# Design review: a minibinder against a bacterial dehydrogenase

The binder covered a largely hydrophobic surface of a bacterial dehydrogenase, formed by several helices and a neighbouring proline-containing loop. It was 84 residues long and met that surface with two helices.

Target sequence: MAGTLAQAADVELAVAHAKLFVGPFKLQAPPYGSLYLESQKRLMGDSTMEVLRMYQRAGLDLSSDFLDAPDHIAAELEFMYFLIARELQALRTGDREKAFGYLEMQREFHEKYLRPWIEPFVDRIRTASEHEFYTLLAMSLSTFIAKTPVPGTLPERADTLGTKYGAKNRA

Starting binder: MLKNPDDYESLEEYMDAYFEMMEFRSEIEEEELDEEEKKASKKDKEKIKKKKEELKKRRKEEKELNKQRRYYIVQLKELLKALQ

Structure prediction before any mutation:
Amino acid sequence: MAGTLAQAADVELAVAHAKLFVGPFKLQAPPYGSLYLESQKRLMGDSTMEVLRMYQRAGLDLSSDFLDAPDHIAAELEFMYFLIARELQALRTGDREKAFGYLEMQREFHEKYLRPWIEPFVDRIRTASEHEFYTLLAMSLSTFIAKTPVPGTLPERADTLGTKYGAKNRA
Amino acid sequence: MLKNPDDYESLEEYMDAYFEMMEFRSEIEEEELDEEEKKASKKDKEKIKKKKEELKKRRKEEKELNKQRRYYIVQLKELLKALQ
């Protein structure tokens, strides 16, 4: 969707963004997974620690610099981007087993730490925001995270497909 | 030589370069199968035709996968811009 227009609208967007996601007041749609996944809806919960463990499995150095909220939506989306980059790097060097490992991490992270909280998050954005840009953002998040599979899904195995020669990854 | 894909602005370029390399290899494989078919007996020609069909299927699947990855990467970038 072509977005909202005009430079004067930039101030309105910044105000809407702050009310929704940043502060300083109570956030209309706090962008942290643990606030939607935990029965005790709080920051830095058990699901947050699981997200950190996924980052460590992927080889991210977490030693000191700024992982203030690892389950912030932007951090989680950046992680998906990182995993895709690692998959492609492995494909380029011919290491198909490593590439598949990064693809499986993408699938696991999507299913466990993105998809389960995206609809409640989107509902908060829709309910709170009167700005068209954020209504469209909510629709995009819902469509992308809830309904778009991680690319690289293999054809079903030969016993469930019409091909006689098996799944693509087992050529 | 392809660059390290850790640079976000280059990931789409890196992905497209990888796909182009795979297409080039597929073109060479097809040419080799065509030459092999010209020299083959009737029985062997049938085996080669089957290999050509599998190659055609793989190329179509790789093209579709590249298209899906491009869409996915673009959407991630747009969402990141909006949420940061």

All structures and outcomes here were computed from predicted complexes, and none was measured. Each step mutated the incumbent, the best binder so far, and was compared with it.

## Step 1: Y72F/K77Y

Binder Y72 lay among target M80, I84, F144, T148, V150 and P151, and binder K77 rested on target Y81. The mutant came out behind in the prediction. F72 kept the same neighbours, while Y77 only grazed the target's Y81. Either the missing hydroxyl or the loss of lysine's flexible reach may have been responsible.

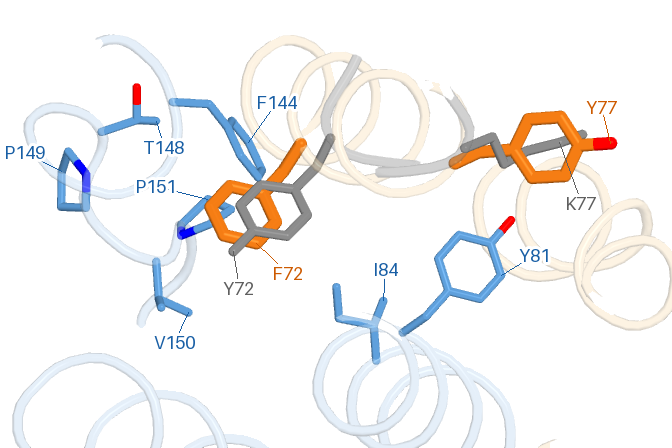
Y72F/K77Y near target Y81, I84, F144 and P151, with old side chains gray, new ones orange and target residues blue. In every panel, a dashed line is a polar contact in that particular model; the text counts only contacts that most of the models share.

## Step 2: Y72F/Q75H

Binder Y72 was again replaced, together with Q75, which leaned on target F144. This design was predicted to bind far more weakly. The pose shifted, leaving F72 against target L136 and H75 hardly reaching it, while binder Y14 and L65 lost contacts. Since F72 had stayed in place in step 1, the rigid histidine ring was the likelier disturbance.

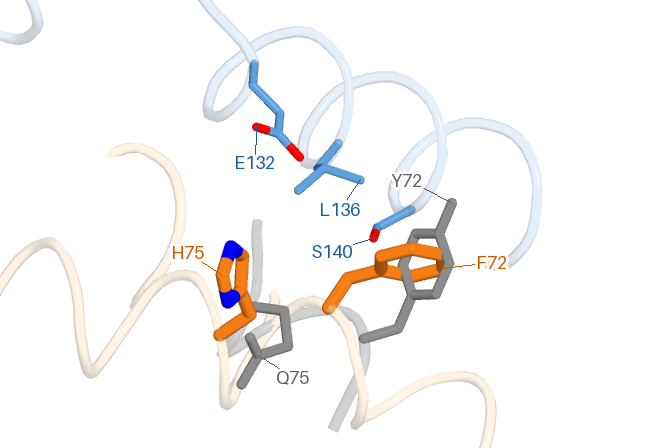
Y72F/Q75H near target E132, L136 and S140, with the old binder laid onto the new pose.

## Step 3: Y18L/A82S

Binder Y18 touched target L91 and R92, and binder A82 touched target F133 and L137. Predicted binding was essentially unchanged. L18 kept both partners and added target L88, suggesting that an aliphatic side chain could serve there. The more polar S82 retained only target F133, and binder L83 lost target F21.

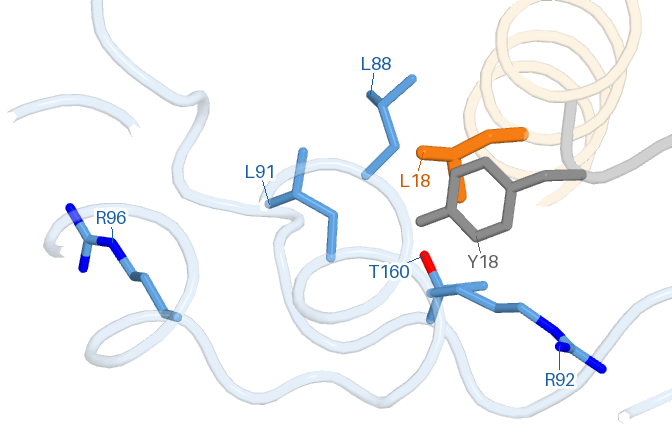
Y18L beside target L88, L91 and R92.

## Step 4: E54K/Y72R

Binder E54 had no steady target contact, whereas Y72 occupied the hydrophobic patch around target I84 and F144. The pair was predicted to boost binding, and this design became the incumbent.

R72 lay against target I84, F144, V150 and P151, giving up M80 and T148 but hydrogen-bonding to Q106. Arginine plausibly suited the site because its carbon chain can cover nonpolar residues while its tip reaches a polar partner. The pose shifted, bringing binder E61 and L65 onto target P155 and binder Y71 onto target F144. K54 made no steady contact, although its charge reversal could have contributed.

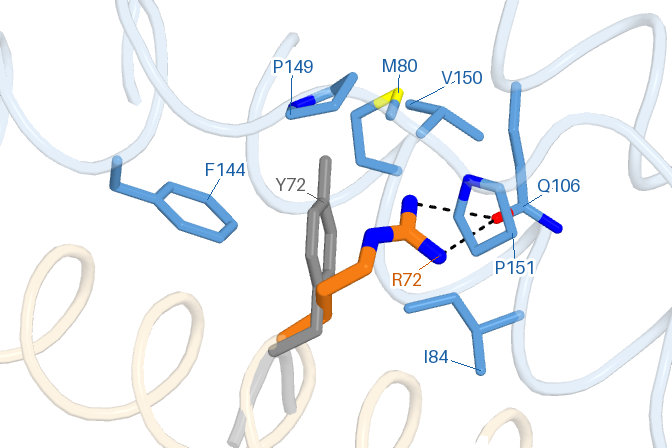
Y72R among target I84, Q106, F144, V150 and P151.

## Step 5: M1S/D6I

Binder M1 touched target A75, and binder D6 had no regular partner. The design came out level in the prediction. S1 brushed target E78 and I6 met target A85, while binder L83 lost its backbone hydrogen bond to target H17. These small gains and losses may have cancelled.

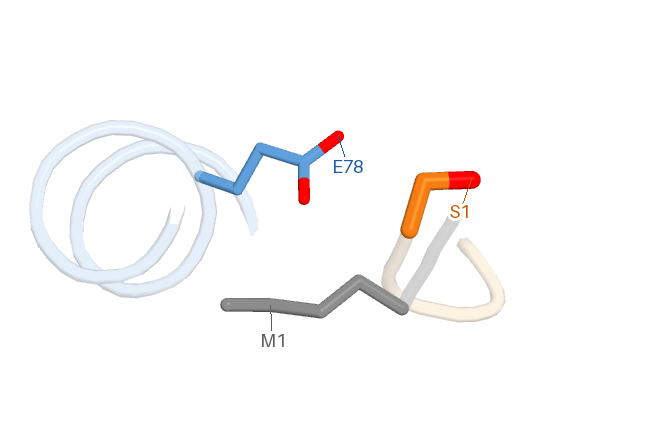
M1S near target E78, with the old binder laid onto the new pose.

## Step 6: M1S/N4H

Binder M1, next to target A75, was changed along with N4, a loop residue free of steady target contacts. Expected binding stayed about the same. Neither new residue settled against the target, which suggested that the methionine contact was dispensable.

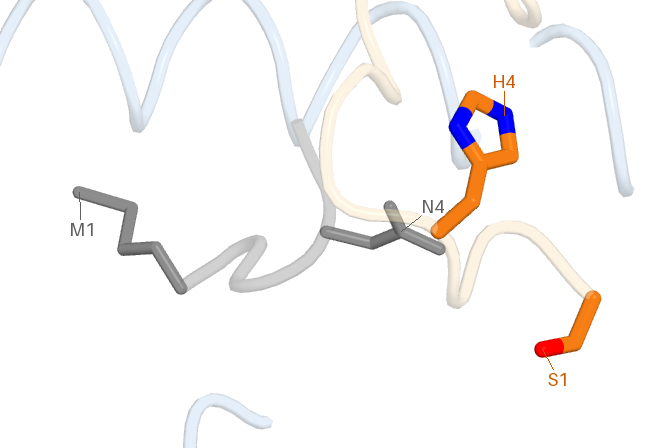
M1S/N4H, with the old binder laid onto the new pose and no target residue close enough to draw.

## Step 7: Y18W/R58K

Binder Y18 sat against target L91 and R92, and binder R58 against E156 and R157 in the target loop. The result was a poorer predicted binder. W18 added target L88, but K58 held no steady contact, and binder E61, E62 and L65 all left target P155. The shorter lysine may have let the loop slip away.

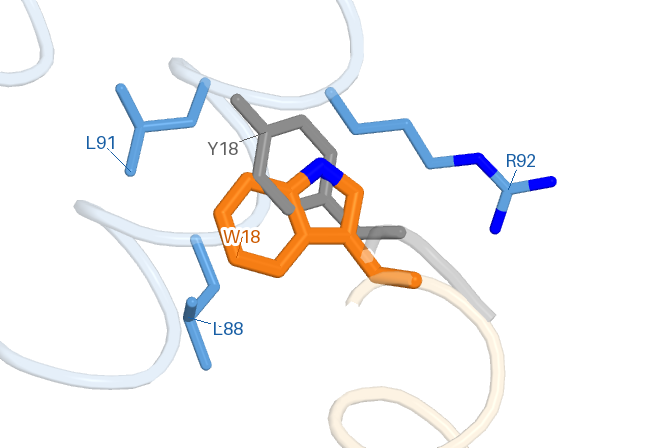
Y18W beside target L88, L91 and R92.

## Step 8: Y8P/K47E

Binder Y8 rested on target Y81 and made a backbone hydrogen bond with it, while binder K47 had no stable partner. The prediction showed no real change. Neither P8 nor E47 engaged the target, but binder M1 found target S63 and A74, and binder L2 found target Y55. The rearranged N-terminus perhaps compensated for the lost tyrosine.

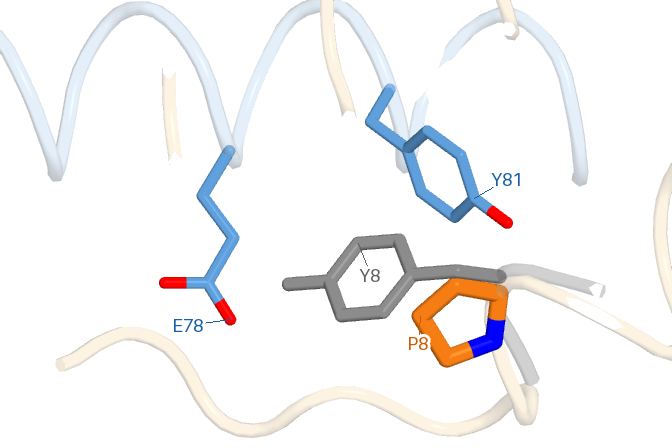
Y8P near target E78 and Y81.

## Step 9: Y8P/A82M

Binder Y8, the partner of target Y81, was replaced alongside A82, which faced target F133 and L137. This design roughly tied with the incumbent in the prediction. P8 scarcely reached target Y81, while M82 kept both neighbours and added target L136. There was evidently room for a longer side chain, with no net gain in this pairing.

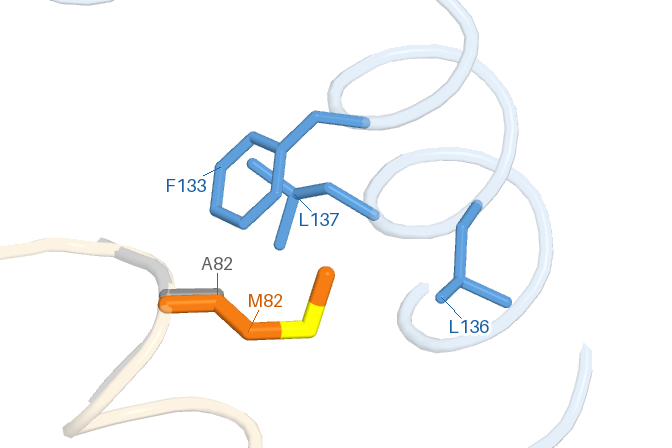
A82M against target F133, L136 and L137.

## Step 10: Y14E/E32Q

Binder Y14 covered target L88, Q89 and R92, and binder E32 had no lasting contact. Predicted binding held steady. E14 formed a salt bridge with target R92, and Q32 skimmed target Y165. The charge pairing and new contacts from binder M1 may have offset lost packing around target L88 and P155.

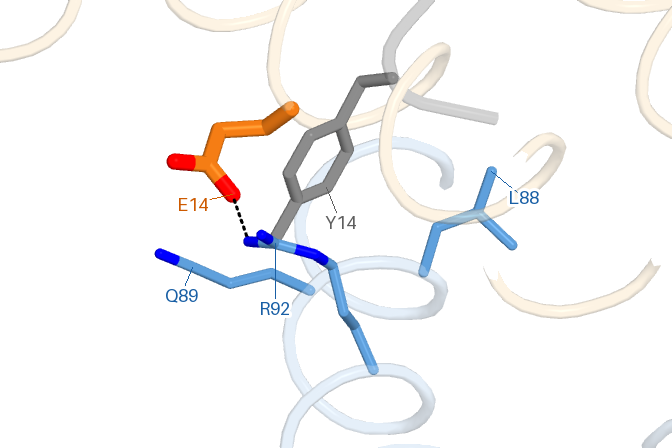
Y14E beside target L88, Q89 and R92.

## Step 11: Y14H/L83N

Binder Y14 lay over target L88, Q89 and R92. Binder L83 nestled against target F21, I73 and L137, with a backbone hydrogen bond to H17. The mutant was a comparable predicted binder, but in a different pose. H14 moved to target A74, L77 and E78, hydrogen-bonding to the last, and N83 had no steady contact. The tie therefore did not show that the original site tolerated asparagine.

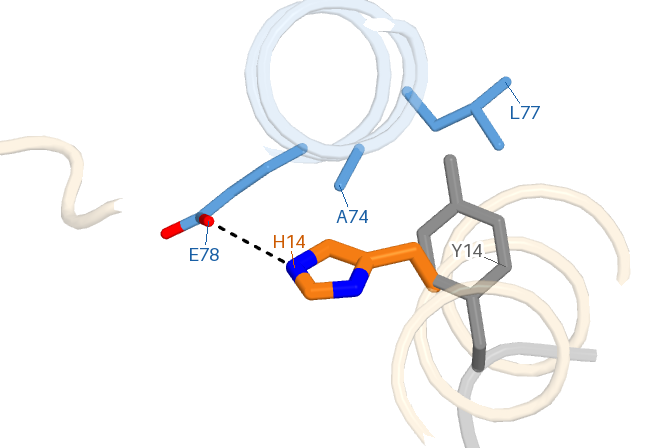
Y14H near target A74, L77 and E78, with the old binder laid onto the new pose.

## Step 12: Y18W/Q68L

Binder Y18 contacted target L91 and R92, and binder Q68 contacted target P151. The design was expected to bind about as well as the incumbent. L68 stayed on that proline, and W18 again added target L88. Tryptophan thus seemed acceptable, casting more suspicion on R58K in step 7.

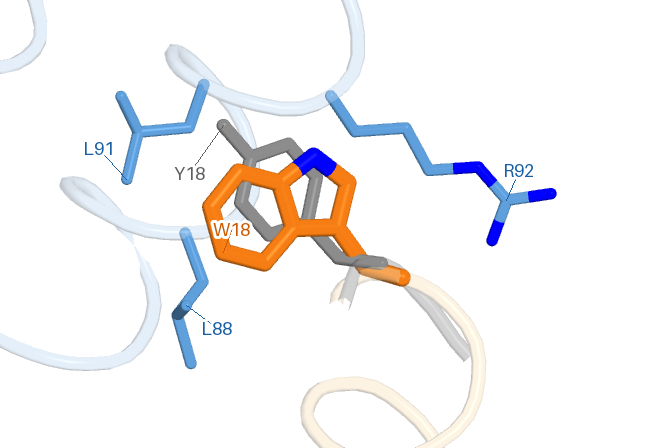
Y18W next to target L88, L91 and R92.

## Step 13: M1S/M15L

Binder M1 touched target A75, and binder M15, in the first helix, touched target L88. This design was predicted to bind more tightly and became the incumbent, retaining E54K/Y72R. S1 had no steady contact and L15 kept the same partner, so the contacts did not explain the gain. M1S had appeared in two neutral pairs, which pointed tentatively to M15L. Leucine, being less flexible, may have fitted at a lower entropic cost.

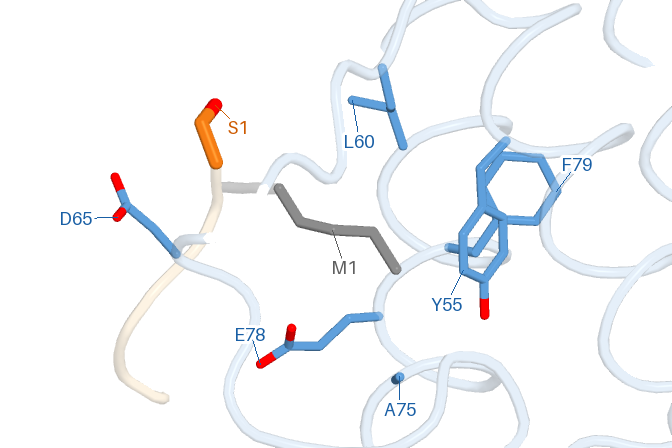
M1S with target Y55, L60, A75, E78 and F79.

## Step 14: Y14F/E62I

Binder Y14 spanned target L88, Q89 and R92, while binder E62 lay along target P155. The mutant was expected to be a much weaker binder. The pose shifted, F14 lost target Q89, and I62 only just reached target E156. Binder L11, L15 and E61 also shed contacts, despite new ones from the first helix to the target loop. Because larger changes at binder position 14 had been neutral, the β-branched isoleucine was the likelier cause.

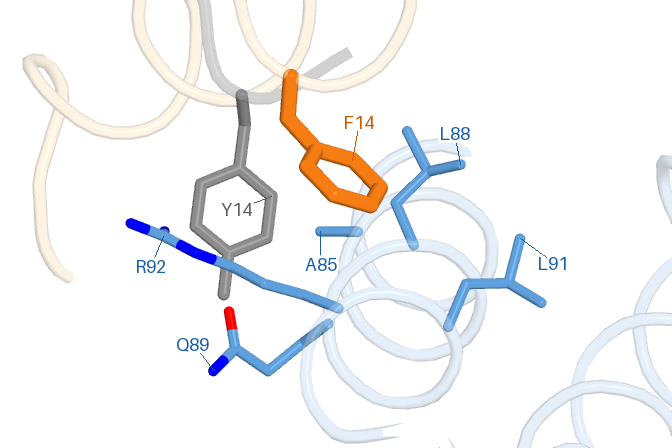
Y14F near target L88, Q89 and R92.

## Step 15: N4H/D6I

Neither binder N4 nor D6 had a steady target partner. Replacing both was predicted to diminish binding. H4 reached target L60 and F82, and I6 reached target F82, A85 and R86. However, binder L11 lost target I84, and binder Q84 lost its hydrogen bond to target E78. Each mutation had earlier been neutral alongside M1S, so their combined peripheral contacts may have strained the main interface.

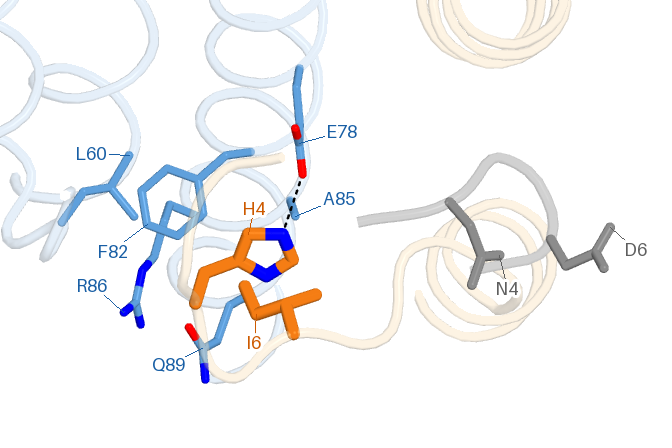
N4H/D6I near target L60, F82, A85 and R86, with the old binder laid onto the new pose.

## Step 16: R58K/Q75I

Binder R58 now touched target A158, and binder Q75 touched target F144. The design came out far behind in the prediction. I75 kept its partner, but K58 disengaged and binder E61 and E62 lost target P155, echoing step 7. That repetition implicated R58K, although Q75I could have deepened the loss.

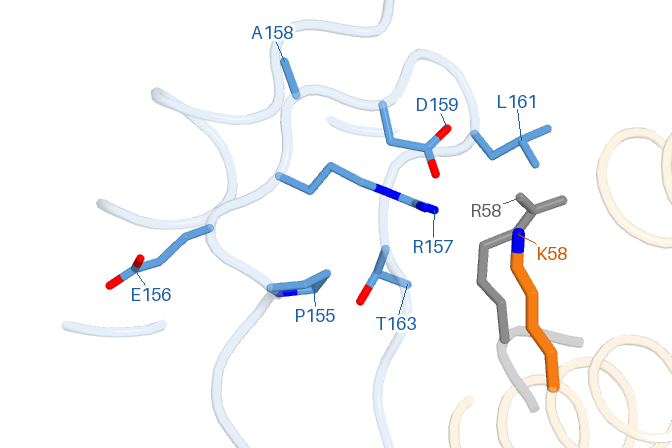
R58K near target P155, E156, R157 and A158.

## The resulting design

The best design came from step 13 and carried M1S/M15L/E54K/Y72R. It was a far better predicted binder than the start, with a confidently modelled interface.

Final binder: SLKNPDDYESLEEYLDAYFEMMEFRSEIEEEELDEEEKKASKKDKEKIKKKKEKLKKRRKEEKELNKQRRYRIVQLKELLKALQ

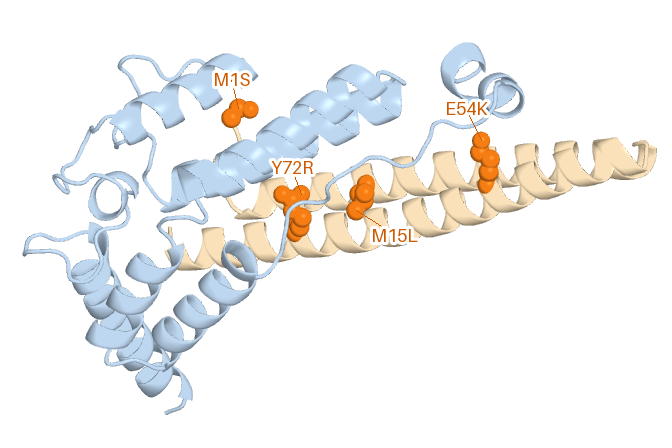
The final complex, with the target pale blue, the binder pale orange and side chains that differ from the start as orange spheres.

## What the predictions favored

The modelled interface rested on nonpolar side chains. Binder L11 and L15 covered target L88, while binder I73, L76, L79, L80 and L83 lined the surface including target F21, L77, M80, I84, L137 and F144. Most were never mutated, so their importance was inferred from contacts, as was that of the salt bridge from binder R69 to target E87.

The predictions favored arginine at binder position 72, combining nonpolar contact with a hydrogen bond to target Q106, and leucine at 15, though neither was tested alone. They also favored keeping binder R58, E61, E62 and L65 along the target's P155 loop, and glutamine at binder position 75. Binder positions 8, 18, 68 and 82 appeared more permissive.

The mutations to avoid, always judged in pairs, were R58K, E62I, Y72F, Q75H, Q75I, K77Y and the combination N4H/D6I. Extra contacts at the edge brought no predicted benefit when established ones were lost.